# A nanobody around a loop tyrosine of a TLDc domain

A tyrosine in a loop, flanked by a proline and a tryptophan, marks this site on a TLDc domain-containing protein from Rhizophagus. All three CDRs of the starting nanobody touch it. Every structure and binding effect described here is predicted by computation, and none has been measured in the laboratory.

Target sequence: MFADCIDKSLKMIPYKFNLIFRASRDGNTAETFYNKCNNKGATIIVVKIKGTNQLVGGYNPLDWDGGPIFKNTRNSFIFIFNDYRNINTGKIGRVTDASHAVGCNPYWGPIFGNGNDIARHPDYGWRSKPKSFPNLNIPKSFEIDDYEAFQVVKNRF

Starting nanobody: QVQLQESGGGLVQPGGSLRLSCAASGSIFRRNMMGWYRQTPGNQRELVATIASNRYTFYADSLKGRFTISRENAENTVYLQMNSLKPEDTAIYYCKYTIVGDDGSYDEYWGQGTQVTVSS

A model of the two together, with the target as the first chain:
Amino acid sequence: MFADCIDKSLKMIPYKFNLIFRASRDGNTAETFYNKCNNKGATIIVVKIKGTNQLVGGYNPLDWDGGPIFKNTRNSFIFIFNDYRNINTGKIGRVTDASHAVGCNPYWGPIFGNGNDIARHPDYGWRSKPKSFPNLNIPKSFEIDDYEAFQVVKNRF
Amino acid sequence: QVQLQESGGGLVQPGGSLRLSCAASGSIFRRNMMGWYRQTPGNQRELVATIASNRYTFYADSLKGRFTISRENAENTVYLQMNSLKPEDTAIYYCKYTIVGDDGSYDEYWGQGTQVTVSS
């Protein structure tokens, strides 16, 4: 479901999305995220906001590695669907501060943006503060139903 | 500020072992990472291994299995056990201390480096 919505928003790119992590299945810790997602190449992170039909997330074209570093890329983006059942509610924002596109942090999990444009704080939960990506009106603080990581692989066929 | 004192480098034969240590002092933070990086002349420093204060570890792929990182939190000391050493492991090994702030920010401190030489 979620991957199909994102794929359609990305304009028929011939990519395959392999589920490699789901917090409800694998555990909702930074350690479990990195154990499943390290060195898997490009990934899409999809977060379902509790009590809504909203999805938020981001694309990391680089490896996750669990180190406390920001990685430089111009190809990362974040997104929101205000209603995941309606693909037309989607907005995509490409990174504007490439040197802080994605961050790895063994206490947090995946990080998009230097301002934590989308990130899970270890003490306060999921937050969004626009800085390195355009403001997509993602809720500033939210609880989630689940989040997932999909490996993005070019379709061989 | 954080100061780092490295030790344990030296000359070793191929197939031998060394144990590096690095003690951190000064302003110690509960969420921190310690790690080892190495550098050969003309190249950028490359990650060897890191260990967080919660004991989460990460290794460079090429070194997994030969090197083991560990730490003693009471003494803020990180160790790198290097086994089955090869001439290509010859480098200056640097300790790094990274403060992970409550806002997700990072502050990094580097040691002076310790030379490891594996003679053929």

Numbering runs sequentially along each chain, not by an antibody scheme. The tyrosine is the target's Tyr107, with Asp123 on one flank and Pro68 and a helix bearing Glu31 and Tyr34 elsewhere in the site. Each step modifies the template, meaning the best design so far, and is compared with it.

## CDR1 and CDR2 around Tyr107

The first step, N54G in CDR2, comes out behind in the prediction. The binder's Asn54 lies against the target's Tyr107, and with glycine there the nanobody has no reliable placement. Glycine removes the side chain and loosens the backbone, and either could be the cost. The starting design remains the template.

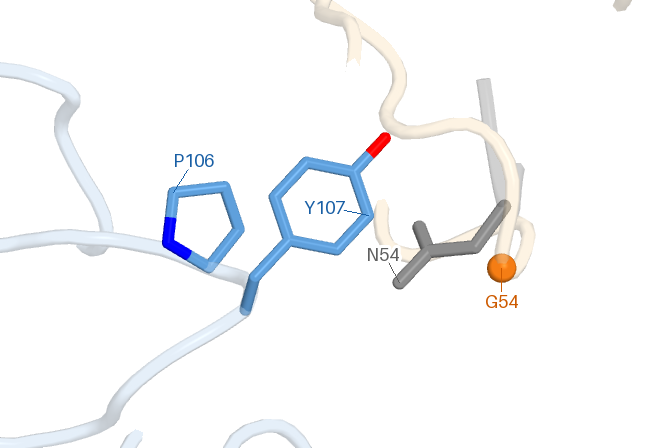
N54G beside the target's Pro106 and Tyr107, with the old side chain in gray, the new residue in orange and target residues in blue. Here and below, any dashes link polar atoms that lie close in one sampled model; the text follows the consensus of the predictions, so the two can differ.

M33Q+Y56M comes out ahead and becomes the template. In CDR1, Gln33 keeps methionine's contact with the target's Pro68 and adds a hydrogen bond to the Gly67 backbone. In CDR2, Met56 covers the target's Glu31, Tyr34 and Pro106 as tyrosine does, but gives up a hydrogen bond to Asn38. Elsewhere, the binder's Phe58 reaches the target's Asn39, and the binder's Arg30 loses its salt bridge to Asp123. An amide suits exposed glycine backbone, which may explain the gain, though the two substitutions cannot be separated.

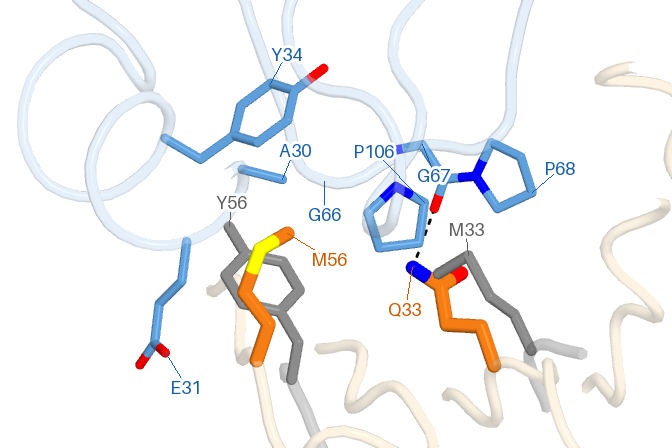
M33Q+Y56M, with the target's Glu31, Tyr34, Gly67, Pro68 and Pro106.

With N54D+F58Y, the design falls far behind in the prediction. In the template, Asn54 touches the target's Tyr107, and Phe58 rests on the target's Asn38, Asn39, Asp65 and Gly66. The variant cannot be placed with confidence, so its contacts are unknown. A negative charge against an aromatic ring is a plausible liability, but the added hydroxyl at 58 may contribute.

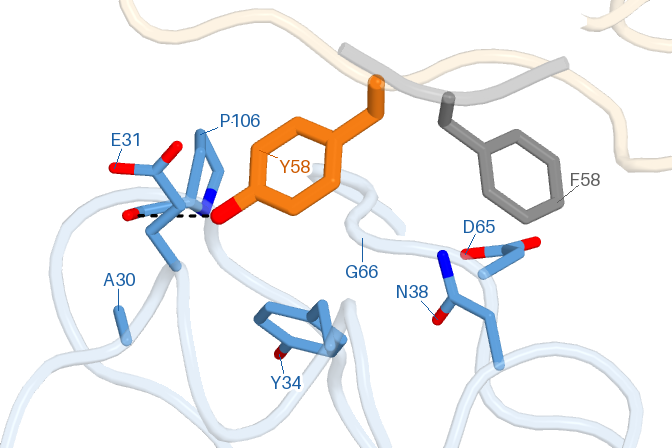
F58Y near the target's Tyr34, Asn38, Asp65 and Gly66.

R31L, in CDR1, comes out far behind. The binder's Arg31 lies along the target's Tyr107 and Pro122 and ends in a salt bridge with Asp123. Leucine offers hydrocarbon without the reach or the charge, and no dependable complex emerges. Because this substitution comes alone, the loss belongs to position 31, and I suspect the salt bridge is part of it.

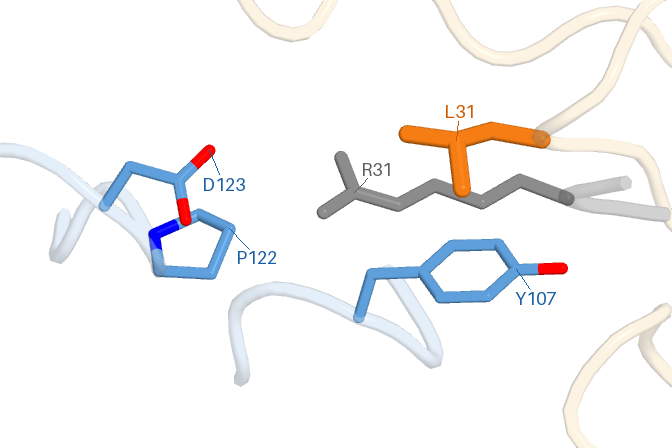
R31L with the target's Tyr107, Pro122 and Asp123.

The prediction puts R31K+A52I+S53I+N54Y far behind, with no settled binding geometry. All four original residues touch the target's Tyr107, Ser53 through both backbone and side-chain hydrogen bonds. Lysine preserves the charge at 31, but isoleucine removes the hydroxyl at 53, and three consecutive CDR2 residues grow. Crowding around the tyrosine is a reasonable guess.

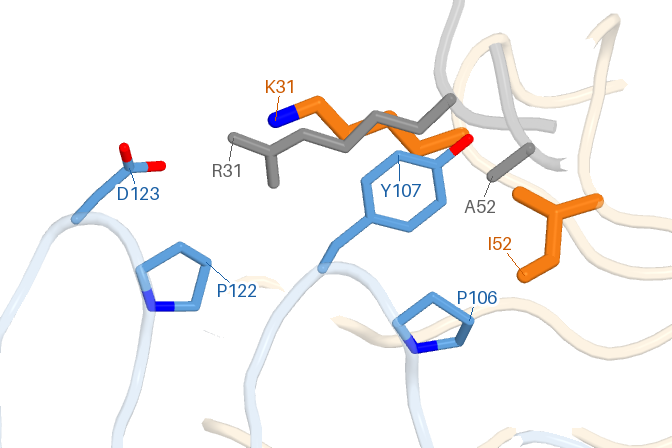
R31K+A52I beside the target's Pro106, Tyr107, Pro122 and Asp123.

N54T+M56F+T98S+Y106V lands far behind too, leaving the template unchanged. The CDR2 substitutions alter contacts with the target's Tyr107 and helix. In CDR3, Thr98 touches the target's Pro68, while the binder's Tyr106 covers Pro68 and Ile69 and hydrogen-bonds to the Phe70 backbone. Shrinking both could leave that patch poorly covered, but the modelled complex is too uncertain to show this.

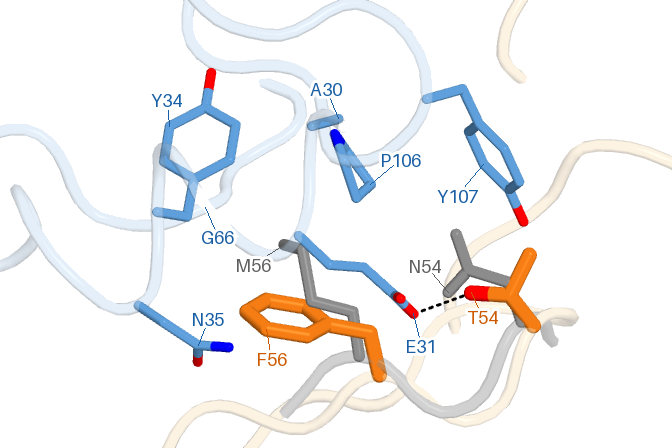
N54T+M56F with the target's Glu31, Tyr34, Pro106 and Tyr107.

## CDR3 between Pro68 and Trp108

V100I+G104A comes out ahead in the prediction, and both substitutions are carried forward. Ile100 retains valine's contacts with the target's Pro68 and Tyr107 and also reaches Pro106. Gly104 only grazes the target's Asn105 and Trp108, whereas alanine sets a methyl against the tryptophan. The binder's Arg30 regains its salt bridge, while its Phe58 leaves the target's Asn38 and Asn39 and its Asp61 loses a hydrogen bond to Asn39. Together, the small nonpolar additions probably fill gaps along the tyrosine's loop.

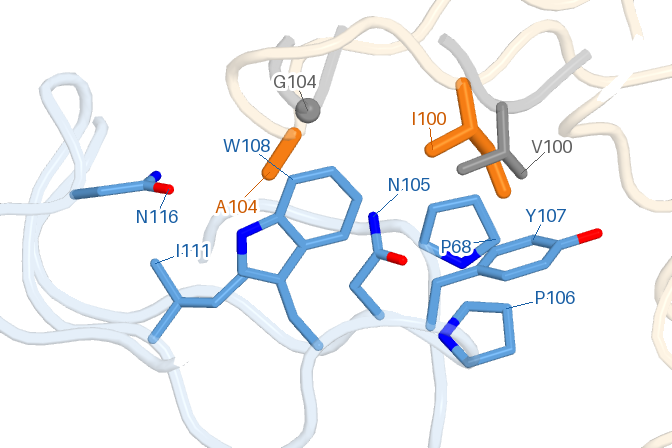
V100I+G104A among the target's Pro68, Pro106, Tyr107 and Trp108.

R31S+N32K+D103N+Y106L finishes far behind and yields no trustworthy placement. Serine cannot reproduce Arg31's salt bridge, and leucine replaces the ring lying over the target's Pro68, Ile69 and Phe70. The binder's Asn32 bonds to Tyr107 through its backbone, and its Asp103 merely brushes the target's Trp108 and Asn116. Position 31 is a natural suspect, though any of the four could contribute.

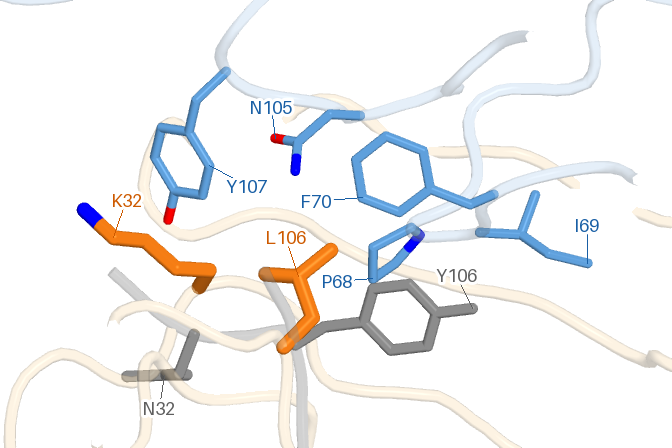
N32K+Y106L laid onto the template's pose, near the target's Pro68, Ile69, Phe70 and Tyr107.

For A104L+S105L, the prediction leaves the variant behind the template. Leu104 extends beyond alanine's contact with the target's Trp108 to Phe70, Asn105 and Ile111, while binder position 105 makes no steady contact as either residue. Phe58 recovers the target's Asn38, but the binder's Tyr106 slips off Ile69. The broader packing does not explain the loss; perhaps Leu104 displaces its neighbour, or an exposed Leu105 is unfavorable.

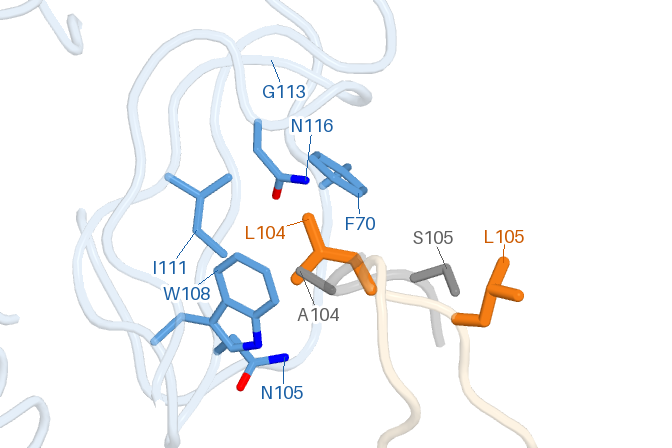
A104L+S105L with the target's Phe70, Asn105, Trp108 and Ile111.

## The acidic flanks at Asp65 and Asp123

F58R moves ahead in the prediction and joins the template. At this stage Phe58 leans on the target's Tyr34 and Gly66. Arginine instead lies against Asp65 and hydrogen-bonds to its backbone. A long, positively charged donor seems better suited to this acidic loop than a phenyl ring, although no salt bridge is modelled.

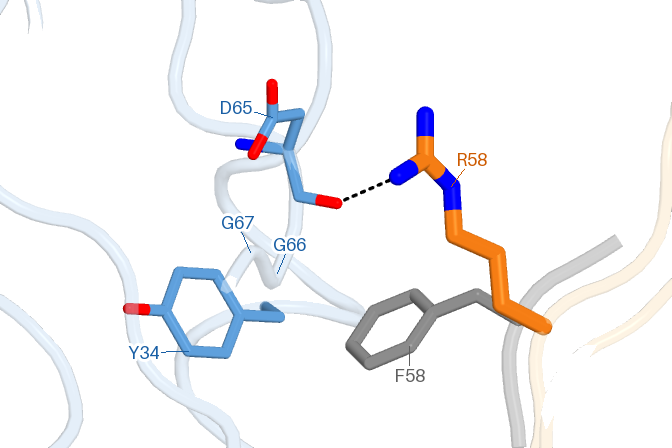
F58R beside the target's Tyr34, Asp65, Gly66 and Gly67.

R31L+N54F comes out behind. Leu31 touches the target's Tyr107 and Trp108 but abandons Pro122 and the salt bridge with Asp123. Asn54, which in this template hydrogen-bonds to the target's Pro106 backbone and to Tyr107, gives way to a phenylalanine with no steady contact. New packing of the binder's Ser53 on Tyr107 and Ile100 on the target's Asn105 apparently fails to repay the polar losses. The setback is smaller than for R31L alone on the earlier template, so context seems to matter.

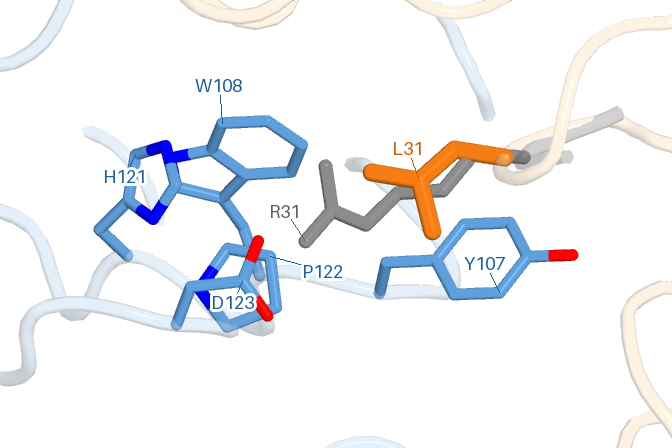
R31L among the target's Tyr107, Trp108, Pro122 and Asp123.

R31F+A104V drops far behind in the prediction, and the nanobody's position becomes uncertain. Phenylalanine cannot pair with the target's Asp123 as Arg31 does, and valine puts a branched side chain where alanine meets the target's Trp108. Both changes resemble earlier losing ones, and this step cannot apportion the damage.

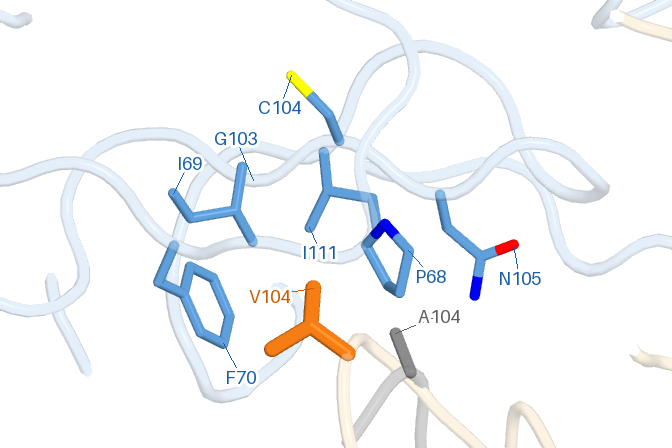
A104V near the target's Phe70, Asn105 and Ile111.

## The Ile69 patch, the helix and the central loop

D102H+Y106M comes out far behind. His102 keeps the backbone hydrogen bond to the target's His121, adds contact with Tyr124 and removes a negative charge close to Asp123. Met106 touches the target's Pro68, Ile69 and Phe70 but lacks tyrosine's hydrogen bond to the Phe70 backbone. The binder's Asn54 also loses its backbone bond to Tyr107. These mixed changes do not readily account for so large a loss.

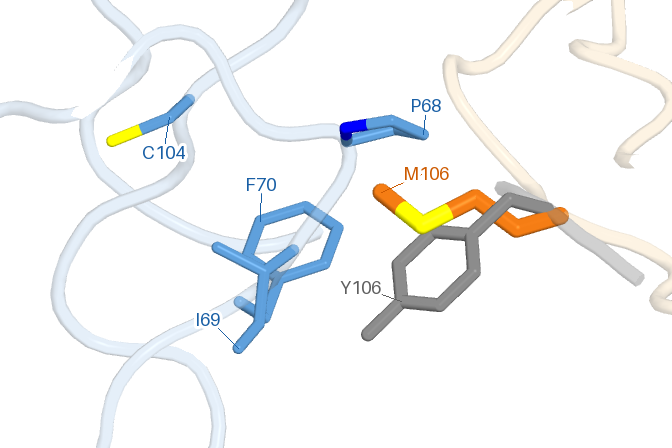
Y106M against the target's Pro68, Ile69 and Phe70.

The prediction places S53T+M56F+G101Y+Y106F ahead, making it the template. Thr53 preserves serine's hydrogen bonds to the target's Tyr107, Phe56 covers the same Glu31, Tyr34 and Pro106 as methionine, and Tyr101, like glycine, scarcely reaches the target's Trp108. Phe106 stays on the target's Pro68 and Ile69 without the bond to Phe70, and Asn54 again loses its backbone bond to Tyr107.

Those two bonds are therefore dispensable here, and unlikely by themselves to explain the preceding step. No new contact accounts for the gain; a closer fit to the same surfaces is possible. M56F also appears in an earlier losing combination, which shows how little a group's result says about one member.

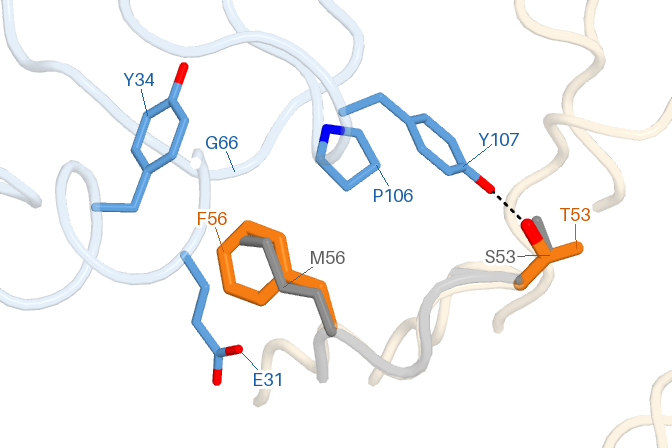
S53T+M56F with the target's Glu31, Tyr34, Pro106 and Tyr107.

R31L+N54M+F56V+I100D falls far behind, with no credible docked arrangement. It removes Arg31's charge and Asn54's amide, and shrinks the ring that covers the target's helix. It also puts a carboxylate where Ile100 sits among the target's Pro68, Pro106 and Tyr107. Burying a charge there should be costly, though that effect is not isolated.

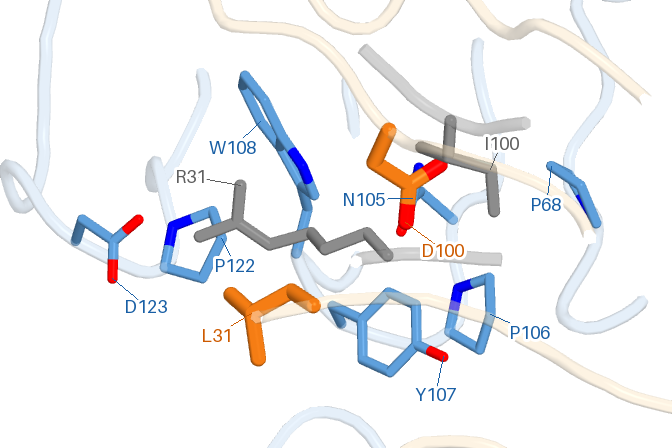
R31L+I100D with the target's Pro68, Pro106, Tyr107 and Asp123.

With N54V+R58Y+Y101K+D103E, the design comes out far behind in the prediction. Val54 still touches the target's Tyr107 but loses the hydrogen bond to the Pro106 backbone. Arg58 by now only skims the target's Asp65 loop, whereas Tyr58 contacts Asn38 and Asp65 and bonds to Asn39. Lys101 finds no steady partner, and Glu103 newly reaches the target's Trp108 and Asn116. Meanwhile, the binder's Ala104 shifts from Trp108 to Phe70, and its Asp102 leaves His121 and Asp123. A displaced CDR3 and the missing amide at 54 may outweigh the added contacts.

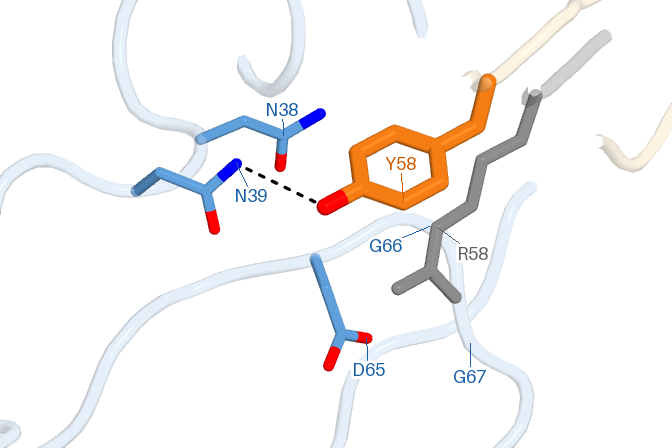
R58Y beside the target's Asn38, Asn39 and Asp65.

## The whole interface

The best design carries M33Q+S53T+Y56F+F58R+V100I+G101Y+G104A+Y106F. It comes out far ahead of the starting nanobody in the prediction, and its interface is modelled with moderate confidence.

Final nanobody: QVQLQESGGGLVQPGGSLRLSCAASGSIFRRNQMGWYRQTPGNQRELVATIATNRFTRYADSLKGRFTISRENAENTVYLQMNSLKPEDTAIYYCKYTIIYDDASFDEYWGQGTQVTVSS

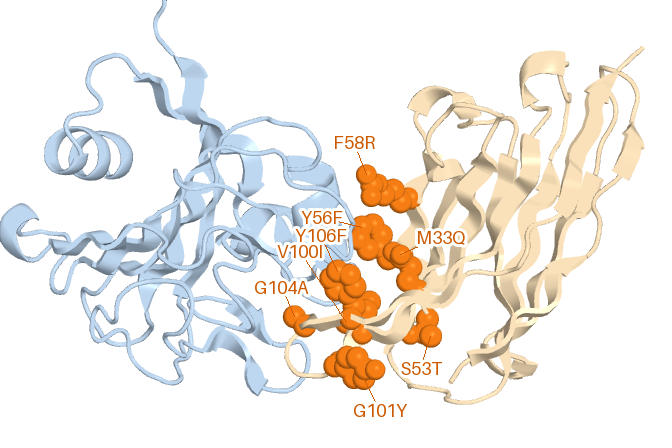
The final complex, with the target in pale blue, the binder in pale orange and side chains that differ from the start as orange spheres.

The predictions favor a binder that surrounds the target's Tyr107 with compact CDR2 residues: alanine at 52, serine or threonine at 53, and asparagine at 54 to reach the Pro106 backbone. In CDR1 they favor Arg31, which spans the tyrosine and joins Arg30 in pairing with the target's Asp123. Every step replacing Arg31 or Asn54 comes out behind, including a single substitution at each.

Along the target's loop from Asp65 to Gly67, hydrogen-bond donors such as Gln33 and Arg58 are favored, although the arginine's contact is faint in the final model. Nonpolar side chains suit the remaining patches: methionine or phenylalanine at 56 against the helix, isoleucine at 100 between the prolines, alanine at 104 on Trp108, and an aromatic ring at 106 over Pro68 and Ile69. Apart from Arg58, these preferences rest on combined substitutions.

The predictions argue most clearly against losing the arginine at 31 or the amide at 54. More tentatively, they disfavor bulk at 52 to 54 or at 104, a charge at 100, and a nonaromatic side chain at 106.